# A minibinder against a YheU family protein

The starting design is a 91-residue minibinder that lays four strands against its target, a YheU family protein from unclassified Planctomycetota, or possibly one domain of that protein. All structures and outcomes described here are computational predictions, and none comes from experiment.

Target sequence: MVRPSEEPPSGVHIPLDQLSDDALHAIVEEFVTRDGTEHTEGDRKVAQVLELLERGKAEVWFDEKTRTCNILKVE

Starting design: PSELLRRNEPLVRRAIRRALREIALREGLKFNPDDISSMTFTADDSEGMIVAHVRVGNEEYIFIFVERGSTLLAIVFDKKGRVVSVFDIPQ

Co-folded model of the target and the binder:
Amino acid sequence: MVRPSEEPPSGVHIPLDQLSDDALHAIVEEFVTRDGTEHTEGDRKVAQVLELLERGKAEVWFDEKTRTCNILKVE
Amino acid sequence: PSELLRRNEPLVRRAIRRALREIALREGLKFNPDDISSMTFTADDSEGMIVAHVRVGNEEYIFIFVERGSTLLAIVFDKKGRVVSVFDIPQ
């Protein structure tokens, strides 16, 4: 057994069209906060991530191990 | 219509009702978990996924069920995007 910290993409893809705007915003805010972004840059980073999601350049994935949602770039 | 949903609908409906009772009790929510005003399902058989939008009392939840071998994994979101429950349903 060789890669406990490098799981394949074994999460659950969360379809964005099933989330309300408020829910999506909250998920992105939590992700940005967990990613270590300082409060003064948080709103700008949230806006950047939301734009990527809207354009189809990122996706929301649920990670079973951490029980959190992550934002992954498409590509 | 979706074969995945047709095959699993009774199981999924039962799991939703049970999860709502547990959520109402655990989080101190003052809603009647049996007061379900709607369950609306969509399914994606190619991804092995069933999504249920559930309105109960004044609350809304999204249940996402995903096939994982011989079980369904369930992930429950509240209307604020928080994951409020994660559980497996044995088949």
């Amino acid at each position: 057994m060789v890669r406990p910290s490098e799981e394949p993409p074994s999460g659950v893809h969360i379809p964005l069209d099933q989330l309300s705007d408020d829910a999506l915003h909250a998920i992105v805010e939590e992700f940005v906060t967990r990613d270590g972004t300082e409060h003064t840059e948080g709103d700008r980073k949230v806006a950047q991530v939301l734009e990527l999601l809207e354009r189809g350049k990122a996706e929301v994935w649920f990670d079973e191990k951490t029980r959190t949602c992550n934002i992954l770039k498409v590509e | 219509p979706s074969e995945l949903l047709r095959r699993n609908e009774p199981l999924v409906r039962r799991a939703i009702r049970r999860a709502l009772r547990e959520i109402a009790l655990r989080e101190g929510l003052k809603f009647n978990p049996d007061d379900i005003s709607s369950m609306t399902f969509t399914a994606d058989d190619s991804e092995g996924m069933i999504v249920a939008h559930v309105r109960v009392g004044n609350e809304e939840y999204i249940f996402i069920f995903v096939e994982r071998g011989s079980t369904l994994l369930a992930i429950v979101f509240d209307k604020k995007g928080r994951v409020v429950s994660v559980f497996d349903i044995p088949q």

On the binder's second strand, Met49 rests on target Pro15, while Val51 and His53 meet target Gln18, the histidine through a hydrogen bond. On the third, Ile62, Ile64 and Val66 lie against target Leu19, Ile14 and Val12 respectively, and Arg68 forms a salt bridge with target Glu64. The fourth strand places Leu73 on target Glu64, Ile75 on target Val12 and Phe62, and Phe77 among target Ile14, Ile27 and Cys69. On the fifth, Val83 and Val86 cover target Phe62, with Val86 also reaching target Arg67.

Each trial makes one change to the binder and is compared with the reference, the best design up to that point.

## The loop at 46 and the surface around target Ile27

The first trial puts arginine in place of Ser46, and predicted binding is equivalent to that of the reference. Neither side chain makes lasting contact with the target from this loop, so the added charge apparently has no partner. Serine stays.

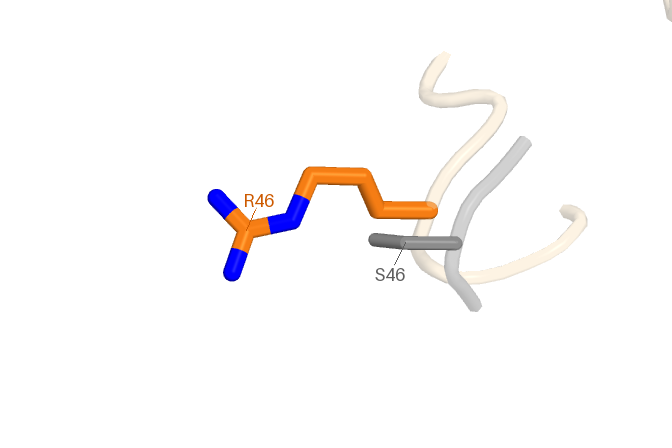
Arginine in place of Ser46, with no target residue near enough to draw; close-ups show the old side chain in gray, the new in orange and target residues in blue. The close-ups each come from a single predicted structure, whose polar contacts are dashed; only those that persist from model to model count as bonds in the text.

With tyrosine in place of Phe77, predicted affinity falls sharply. The phenylalanine lies against target Ile14, Ile27 and Cys69, whereas the variant cannot be placed on the target with confidence. Tyrosine adds only a hydroxyl, which probably finds neither room nor a good hydrogen-bonding partner among these nonpolar groups.

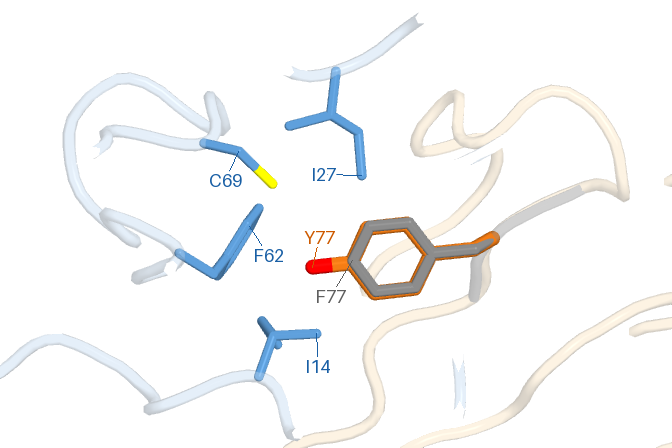
Tyrosine in place of Phe77, laid onto the earlier design's pose, with target Ile14, Ile27, Phe62 and Cys69.

Computed affinity with serine in place of Gly81 turns out much lower. This fifth-strand glycine grazes Ala23 and Ile27 on a target helix, and the variant has no reliable binding pose. The helix may approach too closely to admit a side chain, or the binder may need a backbone conformation that favors glycine.

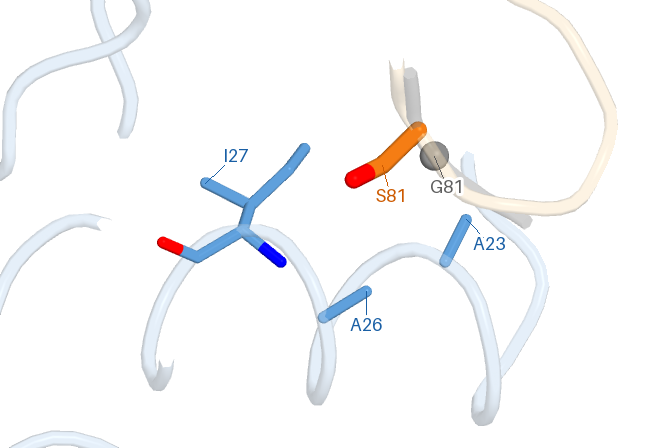
Serine in place of Gly81, with target Ala23, Ala26 and Ile27.

The variant with aspartate in place of Phe77 is predicted to bind far more weakly. The ring's contacts with target Ile14, Ile27 and Cys69 give way to an uncertain pose. Aspartate offers little nonpolar surface, and burying its charge here would probably be costly. The starting design remains the reference.

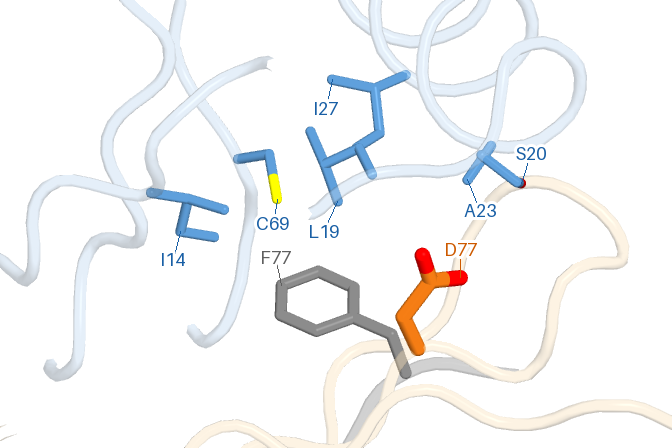
Aspartate in place of Phe77, with target Ile14, Leu19, Ser20, Ala23, Ile27 and Cys69.

## Along the target from Val12 to Leu19

With valine in place of Ile62, the modelled interface binds better. The binder's isoleucine rests on target Leu19, while the shorter valine only brushes target Gln18, and binder Phe77 now reaches Leu19 instead. Removing one methyl group plausibly lets the target settle more closely around the aromatic ring. The change is carried forward into the new reference.

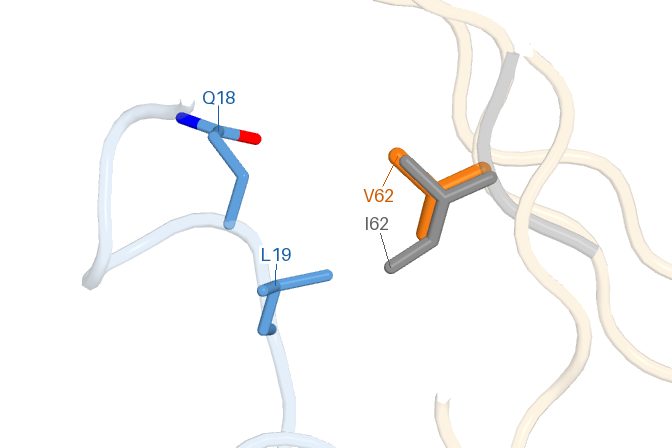
Valine in place of binder Ile62, with target Gln18 and Leu19.

Arginine in place of Glu47 is classed as neutral for predicted affinity. The glutamate has no persistent contact, whereas arginine lies against target His13 and hydrogen-bonds to both its side chain and its backbone. Such bonds at a loop may gain little over bonds to water. Glutamate is retained.

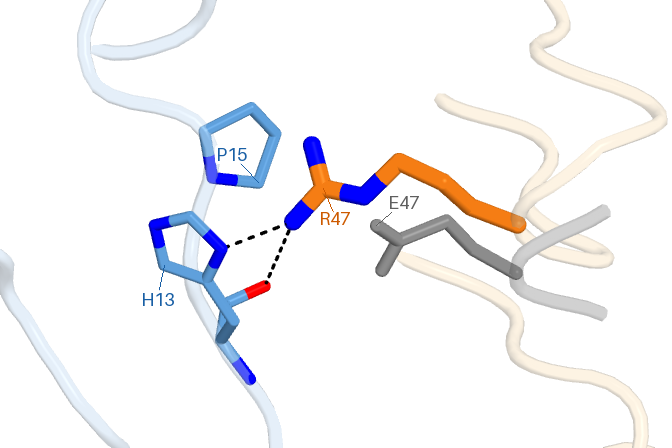
Arginine in place of Glu47, with target His13 and Pro15.

Tyrosine in place of Phe77, now alongside Val62, is predicted to bind much more weakly than the reference. Phenylalanine here touches target Leu19 as well as Ile14, Ile27 and Cys69, and tyrosine again leaves the pose unresolved. Shortening binder residue 62 does not seem to make the hydroxyl acceptable.

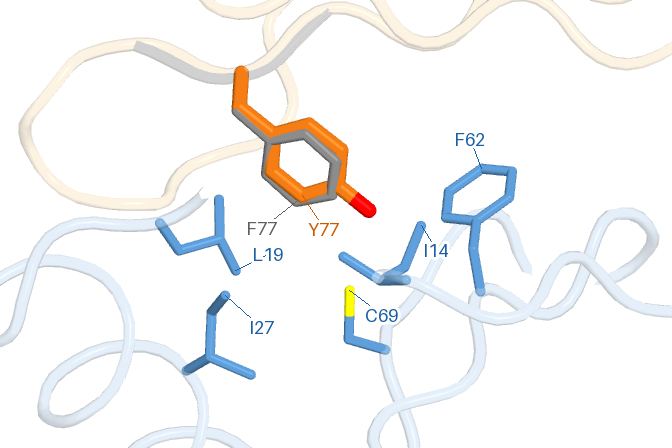
Tyrosine in place of Phe77, laid onto the earlier design's pose, with target Ile14, Leu19, Ile27, Phe62 and Cys69.

Once phenylalanine is introduced in place of Val66, computed affinity drops steeply. The ring keeps valine's contact with target Val12 and adds Ile14. Elsewhere, however, binder His53 stops packing against target Gln18, and binder Arg68 loses a hydrogen bond that it makes in the reference to the backbone of target Gly11. These scattered losses suggest that the bulkier residue displaces the target.

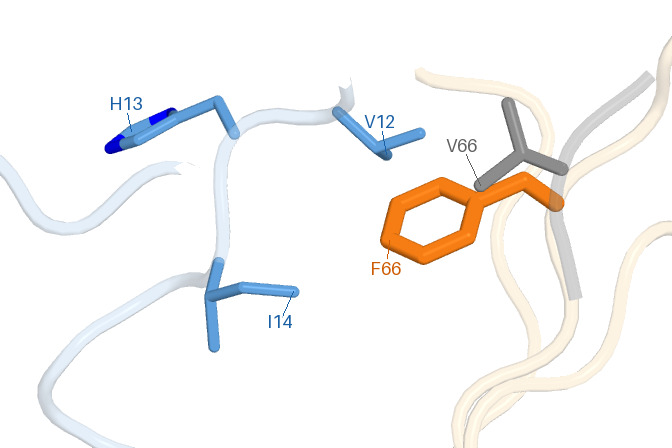
Phenylalanine in place of Val66, with target Val12, His13 and Ile14.

## The borders at target Arg67, Gln18 and Glu64

Predicted affinity with glutamate in place of Val83 comes out lower. Glutamate keeps the contact with target Phe62 and adds a salt bridge to target Arg67, but binder Phe77 loses touch with target Leu19. The ion pair seems insufficient to repay poorer packing and a charge beside the nonpolar patch.

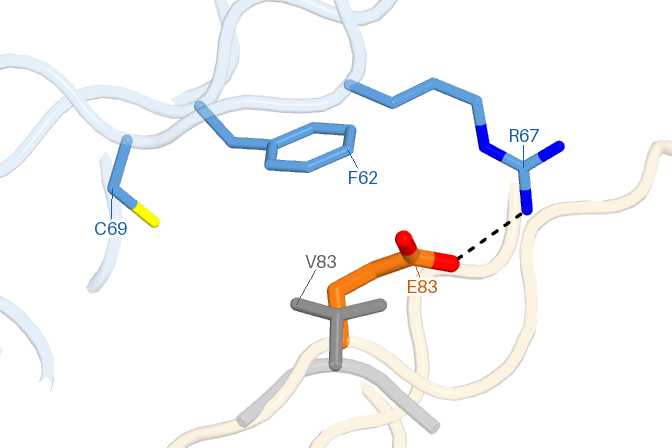
Glutamate in place of Val83, with target Phe62, Arg67 and Cys69.

All told, the variant with alanine in place of Val62 is expected to bind more weakly. Both binder residues only skim target Gln18, so the contacts do not explain the difference. Valine may offer the best size of the three residues tried, and it also suits a strand better than alanine does.

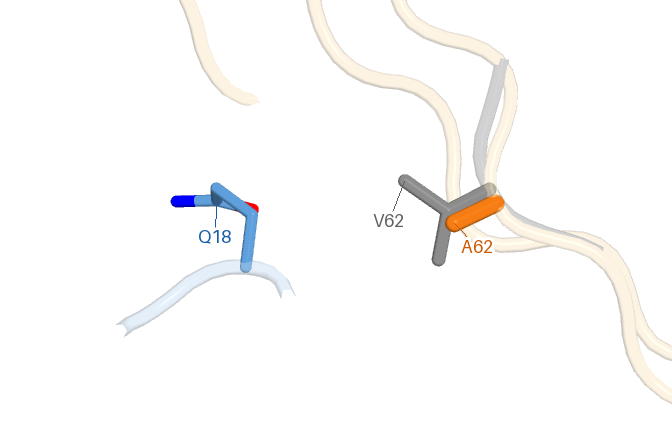
Alanine in place of binder Val62, with target Gln18.

For the variant with glutamine in place of Arg68, the modelled interface binds no differently. A hydrogen bond to target Glu64 replaces the salt bridge, and the bond to the backbone of target Gly11 disappears. A neutral polar partner therefore appears sufficient, and losing the Gly11 bond need not be harmful in itself. The reference keeps Arg68 and Val83, as well as Val62.

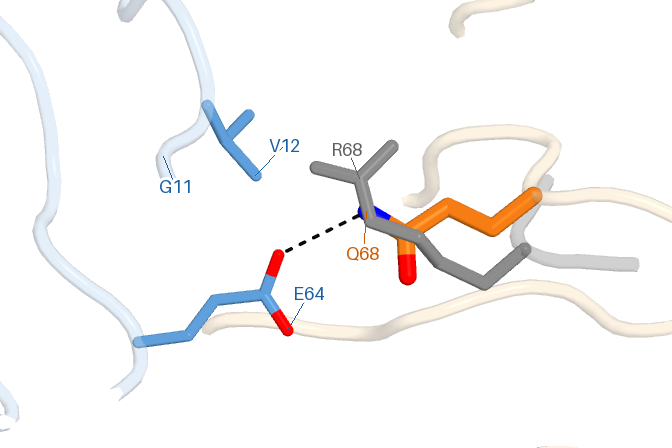
Glutamine in place of Arg68, with target Gly11, Val12 and Glu64.

## The third and fourth strands

Leucine in place of Val66 is predicted to be strongly affinity-reducing. It touches target Val12 just as valine does, while binder Arg68 loses its bond to target Gly11, a loss that was tolerated in the previous trial. Taken with the phenylalanine result, this suggests a space fitted to a small side chain, perhaps one that branches close to the backbone.

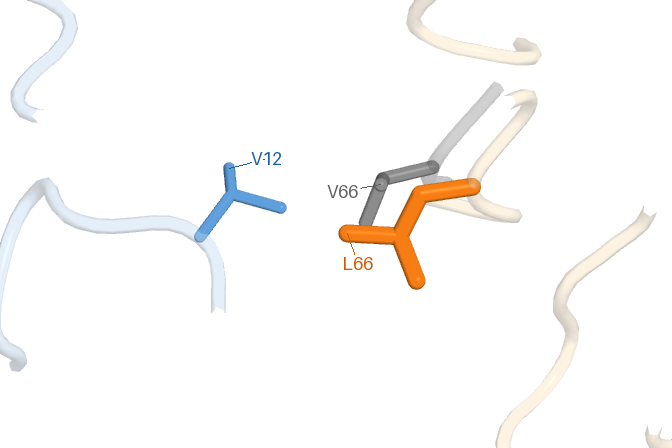
Leucine in place of Val66, with target Val12.

Against the reference, glycine in place of Phe77 gives far weaker predicted binding. The contacts with target Ile14, Leu19, Ile27 and Cys69 all vanish from this position. Since glycine adds neither bulk nor charge, the result suggests that the ring's packing is itself needed. Val66 and Phe77 both stay.

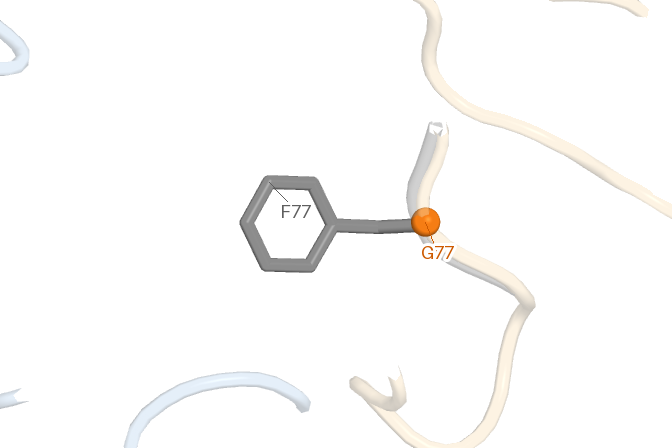
Glycine in place of Phe77, with the old binder laid onto the new pose and no target residue near enough to draw.

## The rim near target Arg67, His13 and Glu64

With aspartate in place of Val86, computed affinity holds steady. Aspartate still touches target Phe62 and exchanges valine's packing against target Arg67 for a salt bridge. Position 86 may be more open to water than position 83, making a charge easier to accommodate. The change is not kept.

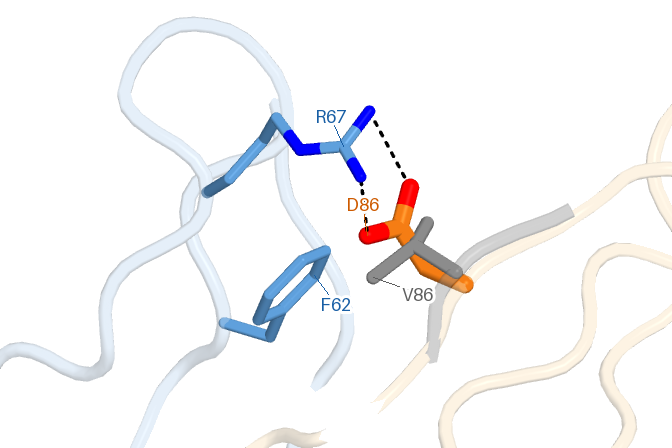
Aspartate in place of Val86, with target Phe62 and Arg67.

Modelled affinity with leucine in place of Glu47 proves lower. Neither residue holds a contact with the target, and the loss of the bond from binder Arg68 to target Gly11 is an inadequate explanation. Since glutamate and arginine perform alike, this loop position may simply prefer a polar residue.

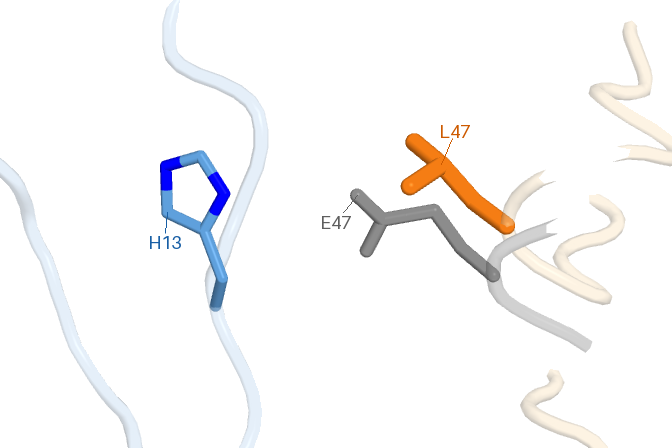
Leucine in place of Glu47, with target His13.

Overall, the variant with lysine in place of Gly48 is predicted to bind more strongly. Neither residue engages the target consistently, so any benefit is presumably indirect. Replacing a flexible glycine may steady the start of the second strand and the adjoining loop, where binder Glu47 now hydrogen-bonds to target His13. Lys48 joins Val62 in the reference.

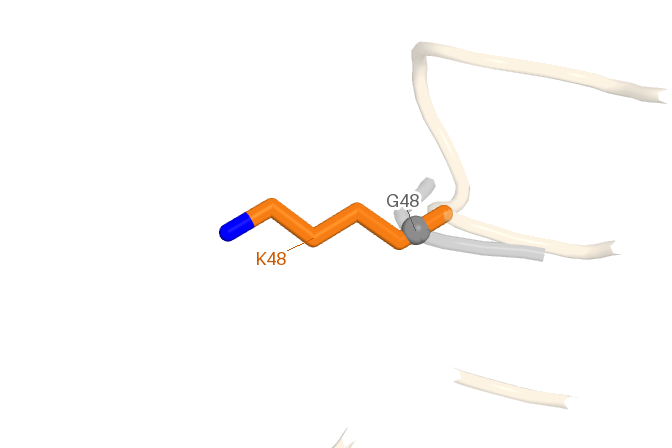
Lysine in place of Gly48, with no target residue near enough to draw.

With arginine in place of Leu73, the interface is expected to bind about as well as before. Leucine's packing against target Glu64 becomes a salt bridge, and the two interactions appear roughly interchangeable. Leucine is retained.

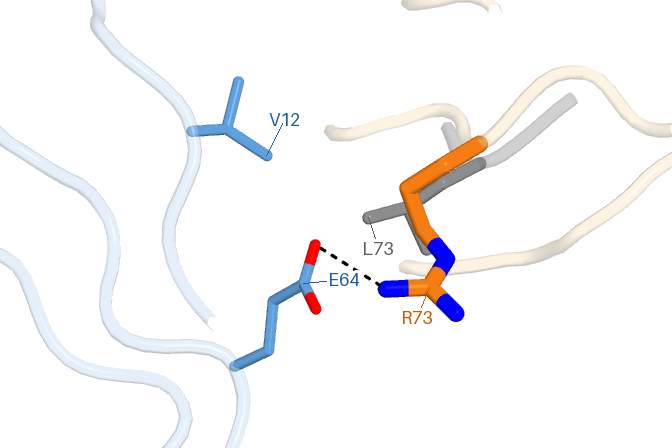
Arginine in place of Leu73, with target Val12 and Glu64.

Arginine in place of Glu47, now beside Lys48, is predicted to be affinity-neutral. Glutamate already hydrogen-bonds to target His13, and arginine does the same while also lying against it. The extra contact brings no evident gain, and the reference is unchanged.

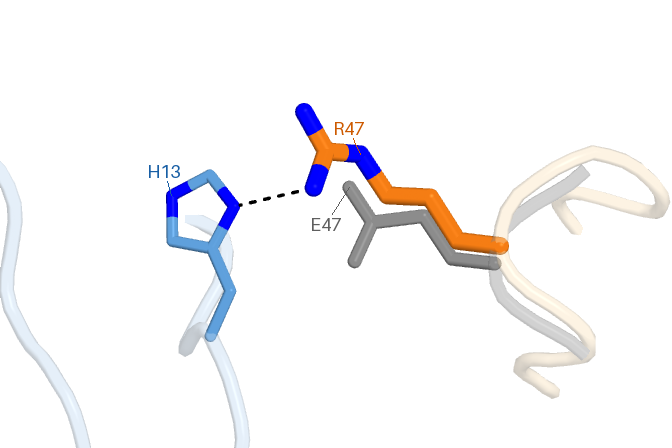
Arginine in place of Glu47, with target His13.

## The resulting design

The best design carries valine in place of Ile62 and lysine in place of Gly48. Its interface is modelled with confidence, and its predicted binding is far stronger than that of the starting design.

Final design: PSELLRRNEPLVRRAIRRALREIALREGLKFNPDDISSMTFTADDSEKMIVAHVRVGNEEYVFIFVERGSTLLAIVFDKKGRVVSVFDIPQ

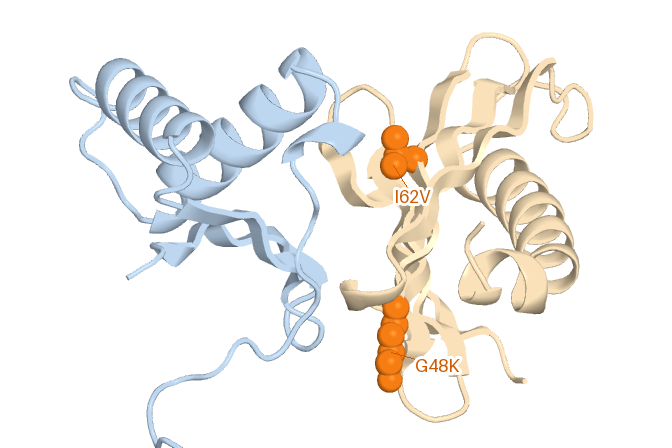
The final complex, with the target in pale blue, the binder in pale orange and the side chains that differ from the start as orange spheres.

## What the target asks of a binder

The predictions favor a closely fitted nonpolar core. At its centre is binder Phe77, against target Ile14, Leu19, Ile27 and Cys69, where a hydroxyl, a negative charge and removal of the ring all fare very poorly. Around it, they favor valine at binder position 66 facing target Val12, valine at 62 rather than anything tried that is longer or shorter, valine over glutamate at 83, and glycine at 81 beside the target helix. Binder Met49, Val51, His53, Ile64 and Ile75 also hold contacts throughout much of the interface, but their preferences are untested.

The rim is more permissive. Binder positions 68, 73 and 86 accept polar or charged partners for target Glu64 and Arg67, without predicted gain. In and beside the binder's loop, the predictions tolerate serine or arginine at 46, favor a polar residue over leucine at 47, and prefer lysine to glycine at 48. They argue against extra bulk at 66 or 81, and against any new salt bridge that comes at the expense of packing around Phe77.